# Reading an Interface: A Nanobody Against a 2Fe-2S Ferredoxin

The target is a 2Fe-2S ferredoxin from Marinobacterium, possibly one domain of a longer protein. Ferredoxins carry electrons by means of an iron-sulfur cluster.

Target sequence: MSQNKIVACKTHEVAPGQQKIVQLDRFSVGVFNLGGEFHALLNVCPHKGAALCEGPVCGTAAQTDERDFIYCKENALVRCAWHGWEFDIKSGEFLVDPSIKAKTFPVSVEGEDVVVHL

The binder is a nanobody, a single antibody domain that reaches its target mainly through three loops: CDR1, CDR2 and CDR3.

Starting binder sequence: QVQLQESGGGLVQAGGSLRLSCAASERIDSLYLMGWFRQGPGKEREFAAAINLIFDMTYYADSVKGRFTISRDNDKNTVYLQMNSLKPDDTAVYYCAAVYLRIGVDYDEPKDYAYWGQGTQVTVSS

Structure prediction before any mutation:
Amino acid sequence: MSQNKIVACKTHEVAPGQQKIVQLDRFSVGVFNLGGEFHALLNVCPHKGAALCEGPVCGTAAQTDERDFIYCKENALVRCAWHGWEFDIKSGEFLVDPSIKAKTFPVSVEGEDVVVHL
Amino acid sequence: QVQLQESGGGLVQAGGSLRLSCAASERIDSLYLMGWFRQGPGKEREFAAAINLIFDMTYYADSVKGRFTISRDNDKNTVYLQMNSLKPDDTAVYYCAAVYLRIGVDYDEPKDYAYWGQGTQVTVSS
């Protein structure tokens, strides 16, 4: 019934377009800042179990509003380092086959706290 | 440490069906993978099927794809292997295996599984 809510980090610890890997109970979790919105994924790739959230964050060139990289509100992806599988950070969906999903966790921002709901 | 207990093995004629069960001593939703491996006479242990309990993905060896179905029942802490259209080549001891979440686990690699059952014999007669 009640979810296990854990403060993962402060909002200022993750700059827009960046992620932070945190250990929350038994889960290694990537916390992503997508243009001021925070999202969380389990740091395990569904394909072969690689460290998913330690790969690069990718965006679309059509929505450049940052100097070096696209951290747009749509099409924000993280790429698994082992086989290049790209996952939508918001939905967890694998780009090529949306029936395959990374594990997402609900996130709330409570003051300056990024709270992950396990 | 999770303990695993297989059941449902036995003797069956070619073309028949069996359902194997693997009961876990704790909730299976705390596990990452549960799978079935088999070892036939004079053969090495080989992958048959697995279920990823976090991502709800199932995997099958080519030799069993389309004939075997792995499924789970969280309320009973049990994983099942439904084996249809059995062939004499399916004769083996079937082992249930499980592992907790960690990075780098291959579902078809026996050495990546930490917990094993005692095995149940399946014999398919012609």
């Amino acid at each position: 019934m009640s979810q296990n809510k854990i403060v993962a980090c402060k909002t200022h610890e993750v700059a827009p377009g960046q992620q932070k890997i945190v250990q929350l109970d038994r889960f290694s979790v990537g916390v992503f800042n997508l243009g001021g919105e925070f999202h969380a994924l389990l740091n395990v790739c569904p394909h072969k179990g690689a460290a998913l959230c330690e790969g690069p964050v990718c965006g679309t060139a059509a929505q450049t509003d940052e100097r070096d990289f696209i951290y747009c509100k749509e099409n924000a992806l993280v790429r698994c380092a082992w086989h290049g599988w790209e996952f939508d950070i918001k939905s967890g969906e694998f780009l090529v086959d949306p029936s395959i999903k990374a594990k997402t966790f609900p996130v709330s921002v409570e003051g300056e706290d990024v709270v992950v709901h396990l | 440490q999770v303990q695993l207990q297989e059941s449902g093995g036995g003797l069956v004629q070619a073309g028949g069906s069996l359902r194997l069960s693997c009961a876990a001593s704790e909730r299976i939703d705390s596990l990452y993978l549960m799978g079935w491996f088999r070892q036939g006479p004079g053969k090495e242990r080989e992958f048959a099927a697995a279920i990823n309990l976090i991502f709800d993905m199932t995997y099958y060896a080519d030799s069993v794809k389309g004939r075997f179905t792995i499924s789970r029942d969280n309320d009973k802490n049990t994983v099942y292997l439904q084996m249809n259209s059995l062939k004499p080549d399916d004769t083996a001891v079937y082992y249930c295996a499980a592992v907790y979440l960690r990075i780098g686990v291959d579902y078809d690699e026996p050495k990546d599984y930490a917990y094993w059952g005692q095995g149940t014999q399946v014999t398919v007669s012609s």

Residues are numbered sequentially along each chain shown, not by an antibody scheme.

The site on the target is mostly loop: R26, the run from N43 to A51, W82, and I100 to K103, with S28, L42 and W85 on strands. It mixes greasy surface (L42, V44, P46, A51) with positive charge (R26, K48, K103).

In the starting model, the backbone of binder residues D29 and S30 hydrogen-bonds to target R26. Binder F55 covers target V44, C45, P46, A102 and K103, while binder L101 and I103 pack on greasy target residues. Binder G104 pairs backbone to backbone with target G49.

Structures and outcomes here are all computed; nothing was measured in a laboratory.

## 1. S30E+Y32N+I54W

Two substitutions fall in CDR1, S30E and Y32N, and one in CDR2, I54W. How does this design compare with the starting one?

It is far inferior by the score, so the starting design remains the best design so far. Before the change, S30 offers its backbone to target R26, Y32 packs on target V44, and I54 packs on target L42. Afterward, the model finds no placement it can trust. Tryptophan is much bulkier than isoleucine, which may strain the fit at 54, but the three substitutions cannot be separated.

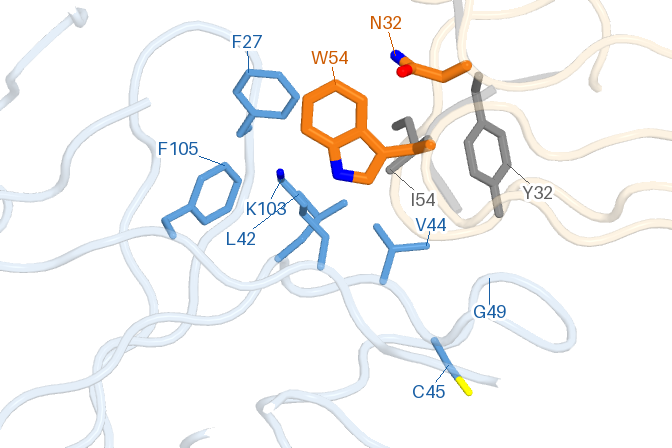
Close-up of I54W and Y32N, old side chains gray and new ones orange, with target residues in blue including L42, V44 and K103. Only one of the repeated predictions is pictured each time, with dashes for its possible hydrogen bonds; only those that persist from model to model count as bonds in the text.

## 2. L101Q+Y107F

Both substitutions lie in CDR3: L101Q trades a greasy side chain for a polar one, and Y107F removes a hydroxyl. What does the pair do to the starting design?

The predicted effect is strongly negative, and the starting design is kept. There, L101 packs on target F27, L42 and V44, whereas Y107 only grazes target K48. The new design has no reliable modelled pose. A likely contributor is the polar glutamine facing three greasy neighbors, though Y107F changes at the same time.

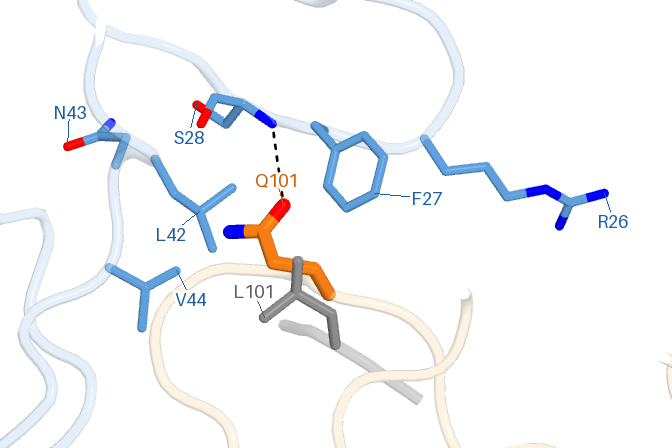
Close-up of L101Q, with target residues including F27, L42 and V44.

## 3. L53W+M57R+Y107F

Here CDR2 receives L53W and M57R, and CDR3 receives Y107F. Does the starting design gain or lose?

This design is superior by the score and becomes the best design so far. The side chain of R57 now hydrogen-bonds to the backbone of target P46 and still packs on target I100; M57 had packed on both. F107 packs on target K48, and the unchanged D106 gains a salt bridge to that lysine. W53, like L53, makes no lasting contact. Some packing by I54, L101 and I103 disappears. Arginine's ability to hydrogen-bond while keeping some packing may help, but no single substitution can claim the gain.

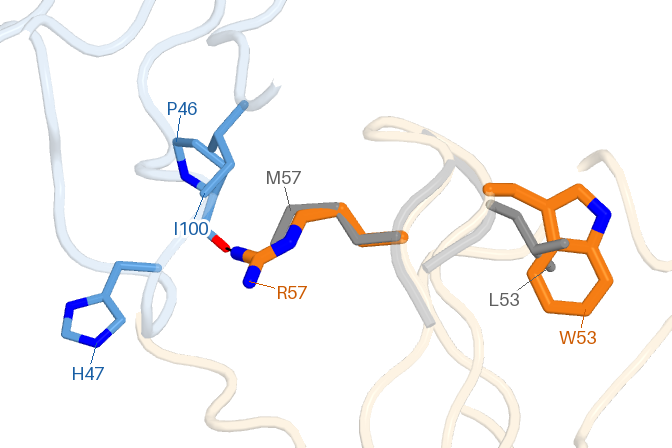
Close-up of M57R and L53W, with target residues P46, H47 and I100.

## 4. Y59F+I103V+G104R

Next come Y59F in CDR2 and I103V with G104R in CDR3. Can the best design so far absorb all three?

It cannot, by prediction: the new design scores far below it and is set aside. Y59 had used its side chain to hydrogen-bond to the backbone of target P46, I103 had packed on target A51, and G104 had paired its backbone with that of target G49. None of these contacts can be read with confidence in the new model. Arginine's long side chain, where glycine has none, probably crowds this close backbone contact, although the other two changes may also contribute.

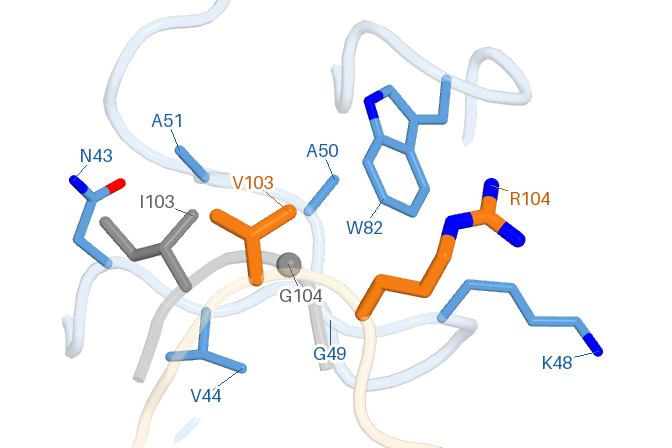
Close-up of I103V and G104R, with target residues including G49, A51 and W82.

## 5. S30T+Y59L+G104I

This design changes one residue in each loop: S30T in CDR1, Y59L in CDR2 and G104I in CDR3. What follows?

The score drops far below that of the best design so far, which stands. S30 had touched target R26 through its backbone, Y59 had hydrogen-bonded to the backbone of target P46, and G104 had paired with target G49. The model no longer gives a dependable pose. Leucine cannot make the side-chain hydrogen bond that tyrosine made, a probable cost, but G104I also adds bulk in the same design.

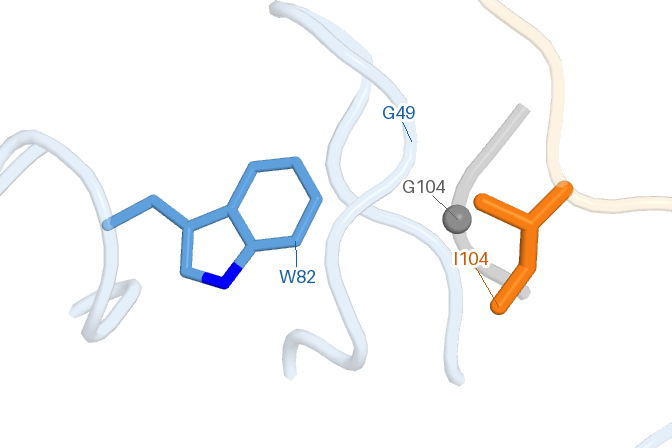
Close-up of G104I, with target residues G49 and W82.

## 6. R57V+Y59F

Both substitutions are in CDR2: R57V removes a charged side chain, and Y59F removes a hydroxyl. How does the design respond?

It is inferior by the score, plainly though not drastically, and is not carried forward. R57 and Y59 had each hydrogen-bonded through the side chain to the backbone of target P46, and R57 had also packed on target I100. V57 and F59 make no steady contact at all. The simplest inference is that neither new side chain can hydrogen-bond; how the loss divides between them is unknown.

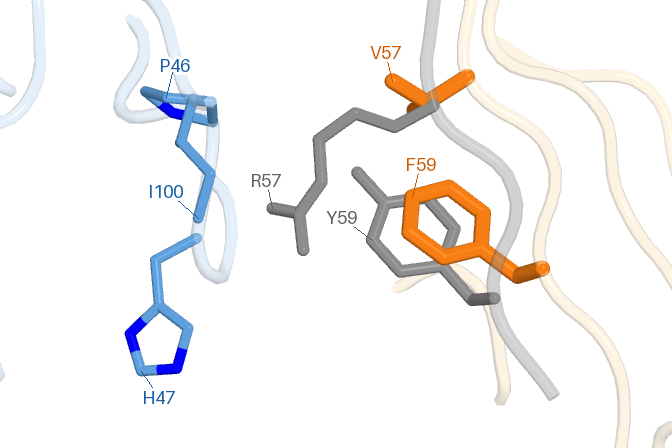
Close-up of R57V and Y59F, with target residues P46, H47 and I100.

## 7. S30Q+D106Y

S30Q sits in CDR1, and D106Y replaces an acid with a large aromatic in CDR3. Is the exchange worthwhile?

The predicted effect is negative, and the best design so far is unchanged. Position 30 keeps its backbone hydrogen bond to target R26. At 106, the salt bridge with target K48 gives way to packing on target W82. D108 also loses its salt bridge with K48, and packing by R57 and F107 fades. Tyrosine has no negative charge to offer the lysine, which probably matters more here than its new aromatic contact.

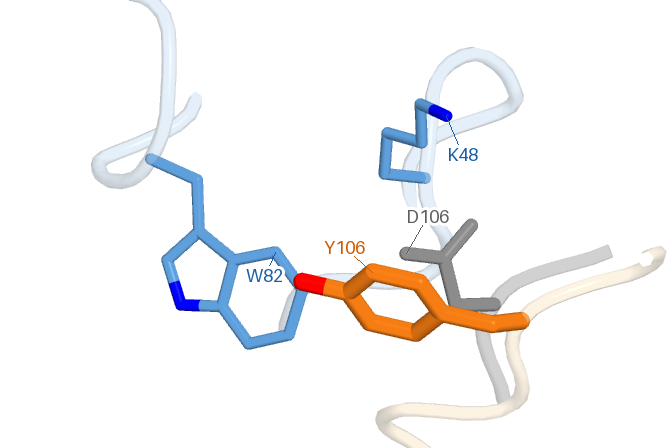
Close-up of D106Y, with target residues K48 and W82.

## 8. Y32D+D106E

Now Y32D places an acid in CDR1, and D106E lengthens an existing acid in CDR3. Where does this design land?

It scores above the previous best and replaces it. Y32 had merely brushed target V44; D32 forms a salt bridge with target R26. E106 keeps the salt bridge with target K48 and adds packing on target W82. Elsewhere, L101 exchanges its contacts with target F27 and L42 for V44, and I103 reaches target N43. Opposite charges meeting at two places plausibly explain the gain, but the two substitutions are not tested apart.

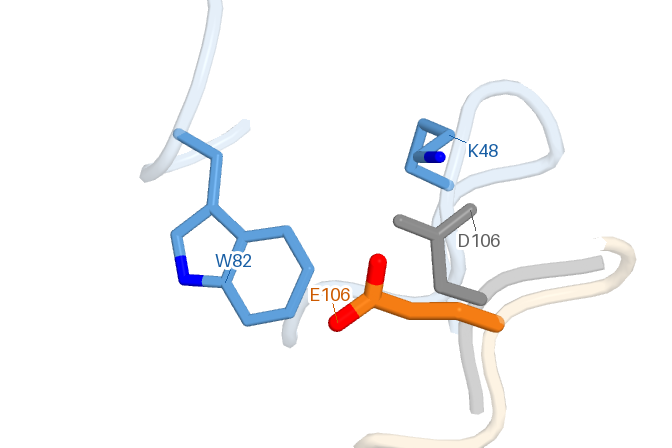
Close-up of D106E, with target residues K48 and W82.

## 9. F55I+R57T+F107Y

Two CDR2 substitutions, F55I and R57T, join F107Y in CDR3. What happens to the best design so far?

The new design is far inferior by the score and goes no further. F55 had covered target L42, V44, C45, P46, A102 and K103; I55 holds only P46 and K103. T57 loses the hydrogen bond to the backbone of P46 and the packing on I100. Y107 still packs on K48 and adds H47. Isoleucine's smaller surface likely accounts for part of the drop, with the loss at 57 mixed in.

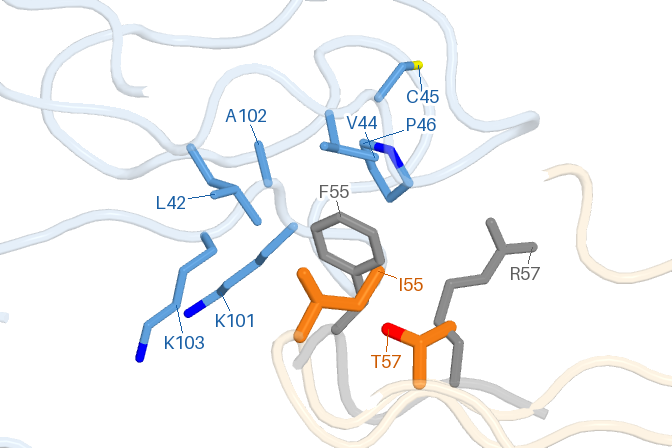
Close-up of F55I and R57T, with target residues including V44, P46, A102 and K103.

## 10. L101Q+D108E

L101Q returns in CDR3, this time beside D108E, which swaps one acid for a longer one. Does the score move?

It barely moves: the two designs are level, and the best design so far stays in place. Q101 packs on target V44 as L101 did, and E108 keeps the salt bridge that D108 made with target K48. Charge is conserved at 108, which fits the flat result. Residue 101 now touches only V44, perhaps leaving less greasy contact for glutamine to disrupt than in the starting design.

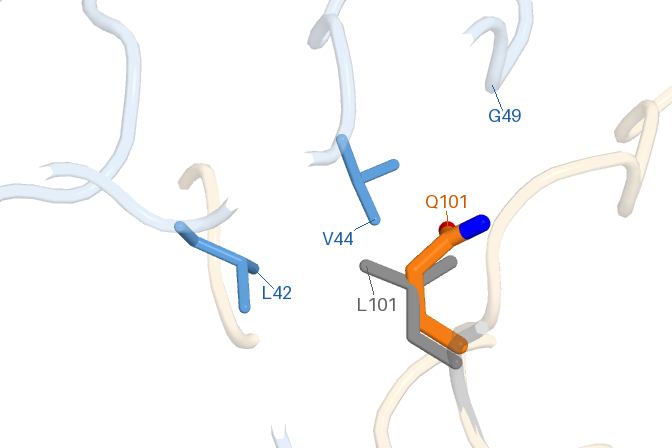
Close-up of L101Q, with target residues L42, V44 and G49.

## 11. I103T+F107L

Two CDR3 side chains shrink: I103T, which also becomes more polar, and F107L, which loses its aromatic ring. How does the design score?

It scores far below the best design so far and is dropped. T103 keeps its packing on target A51 and gains a side-chain hydrogen bond to the backbone of target N43, where I103 had packed. L107 only skims target H47, whereas F107 had packed on K48. Losing the broad aromatic face over the lysine may be the larger harm, but the pair is not separated.

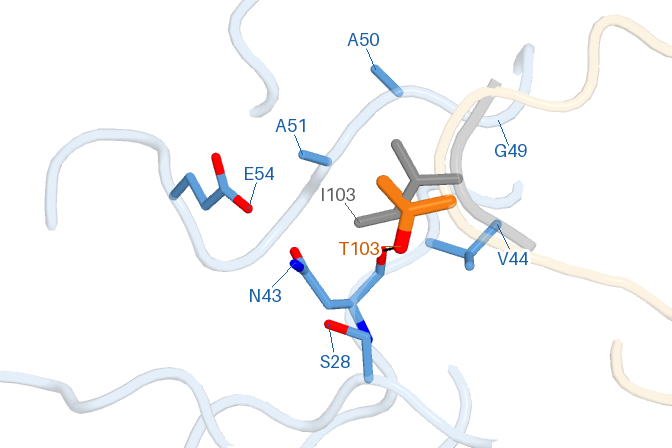
Close-up of I103T, with target residues including N43, V44 and A51.

## 12. S30R+L101Q+I103P

S30R changes CDR1, while L101Q and I103P change CDR3. What does the combination do?

It is superior by the score and becomes the best design so far. P103 packs on target S28, N43, V44 and A51, where I103 had reached only N43 and A51. Q101 keeps its packing on V44, and R30 touches target R26 as lightly as S30 did. The wider contact at 103 is the most visible change and a reasonable explanation, but I103P is never tried alone.

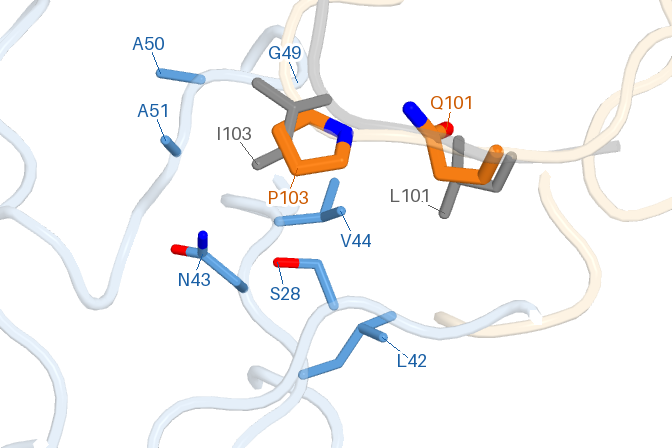
Close-up of I103P and L101Q, with target residues including S28, N43, V44 and A51.

## 13. Y59F+V105L

Y59F in CDR2 is paired with V105L in CDR3. Does the best design so far tolerate them?

The predicted effect is strongly negative, and neither substitution is kept. Y59 had hydrogen-bonded through its side chain to the backbone of target P46; F59 just grazes P46 and H47. L105 touches target K48 and G49 as faintly as V105 did. F55 also loses target L42, and E106 loses its salt bridge with K48. The missing tyrosine hydroxyl is the likelier cause, though V105L cannot be cleared.

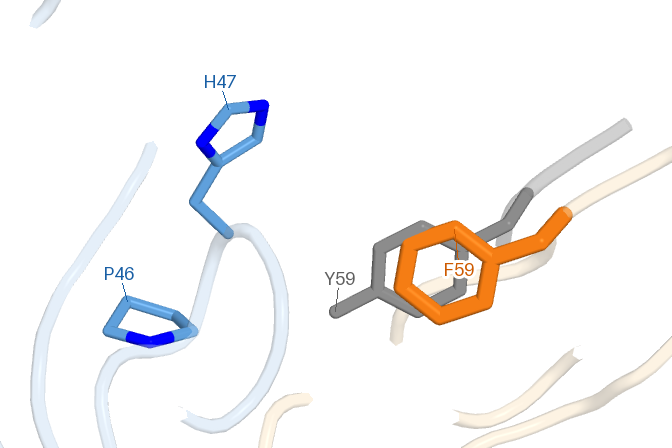
Close-up of Y59F, with target residues P46 and H47.

## 14. Y100Q+R102W+G104I

All three substitutions are in CDR3: Y100Q, R102W and G104I. Can the loop accommodate them?

By the score it cannot; the design falls far behind and is discarded. Y100 had lightly touched target R26, and R102 had done the same with V44 and G49. G104 had held its backbone pairing with G49. No contact in the new model is dependable. Side-chain bulk at 104 is again a probable problem, with two other changes alongside it.

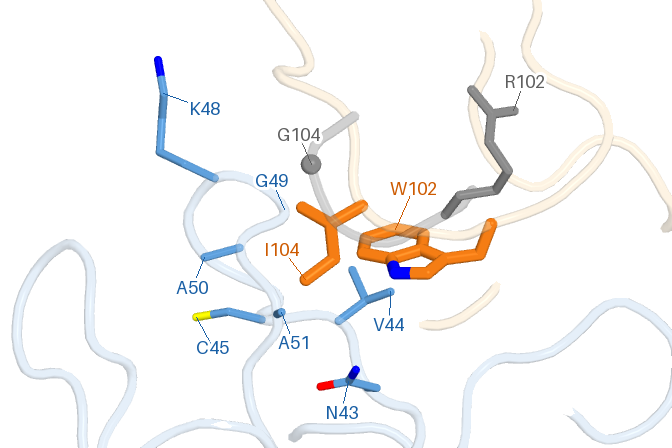
Close-up of R102W and G104I laid onto the earlier design's pose, with target residues including V44, K48 and G49.

## 15. Y59S+G104Y+D108Q

Y59S shortens a CDR2 side chain, while G104Y and D108Q alter CDR3. What is the result?

This design is far inferior by the score, so the best design so far holds. The earlier contacts were a hydrogen bond from Y59 to the backbone of target P46, backbone pairing of G104 with target G49, and a salt bridge from D108 to target K48. The new pose is too uncertain to show what replaces them. Glutamine carries no charge to pair with K48, one plausible loss among three.

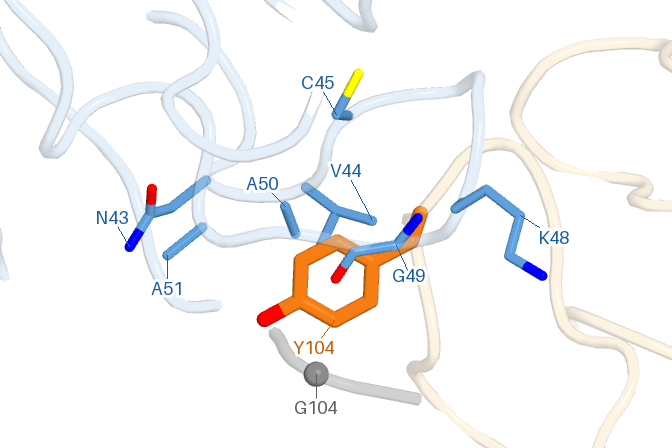
Close-up of G104Y laid onto the earlier design's pose, with target residues including V44, K48 and G49.

## 16. G104D+F107E

Two CDR3 positions take on acids: G104D and F107E. Does added negative charge help near a lysine?

Not here: the score falls far below that of the best design so far, which is retained. G104 had paired with the backbone of target G49, and F107 had packed on target K48. The model offers no firm pose for the replacements. Glutamate could attract K48 but lacks phenylalanine's aromatic surface, a possible reason for the loss, with G104D equally open to blame.

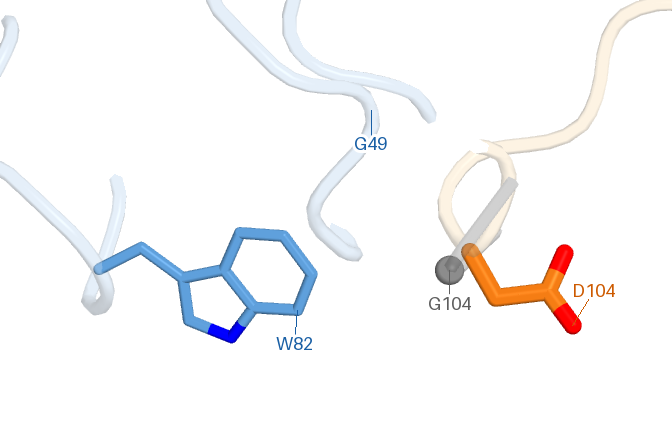
Close-up of G104D laid onto the earlier design's pose, with target residues G49 and W82.

## 17. R102D+G104S+D108H

R102D, G104S and D108H all fall in CDR3. How does this design compare?

It scores far below the best design so far and is not adopted. R102 had made only light contact with target V44 and G49, G104 had paired with G49, and D108 had bridged to K48. The modelled pose is again unreliable. Serine is small, yet it is still larger than glycine; that may matter at 104, but the other two changes prevent a firm conclusion.

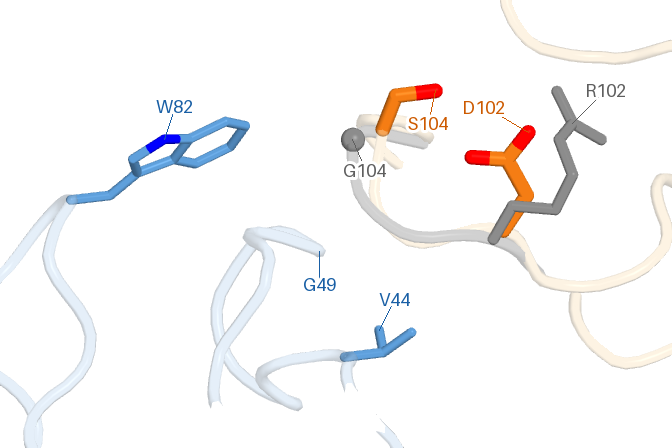
Close-up of G104S and R102D laid onto the earlier design's pose, with target residues V44, G49 and W82.

## The final design

The overall best is the design that introduced S30R+L101Q+I103P, built on the two earlier gains. It scores far above the starting design, and its predicted interface is confident.

Final binder sequence: QVQLQESGGGLVQAGGSLRLSCAASERIDRLDLMGWFRQGPGKEREFAAAINWIFDRTYYADSVKGRFTISRDNDKNTVYLQMNSLKPDDTAVYYCAAVYQRPGVEFDEPKDYAYWGQGTQVTVSS

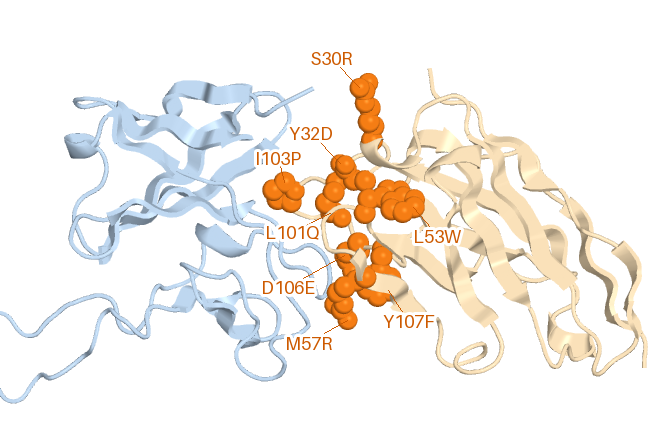
The whole final complex, with the target pale blue, the binder pale orange, and side chains that differ from the start shown as orange spheres.

## What this target wants from a binder

The predictions favor a binder that matches the target's greasy patches with packing and its positive charges with acids.

In CDR2, position 55 favors a large aromatic: F55 spans target L42, V44, C45, P46 and A102, and the design with isoleucine there lost heavily. Positions 57 and 59 favor side chains that can hydrogen-bond to the backbone of P46. Arginine serves at 57 and tyrosine at 59; every design that replaced either of these scored lower, always with another change present. I54 packs on L42 and K103, and its one replacement, tryptophan, appeared in a losing trio.

Acids suit the positive residues. D32 pairs with R26, while E106 and D108 pair with K48. At 108, glutamate did about as well as aspartate, whereas glutamine and histidine appeared only in losing designs. Charge alone is not a recipe, however: position 107, also beside K48, favors phenylalanine, and the design with glutamate there failed by the score.

In CDR3, proline at 103 offers the broadest packing seen at that position, on S28, N43, V44 and A51. Glutamine at 101 looks acceptable in the later designs, though not in the first one that tried it. G104 is best left alone: arginine, isoleucine, tyrosine, aspartate and serine all came with large predicted losses. None was tested by itself, but the pattern advises against any side chain where the binder's backbone meets G49.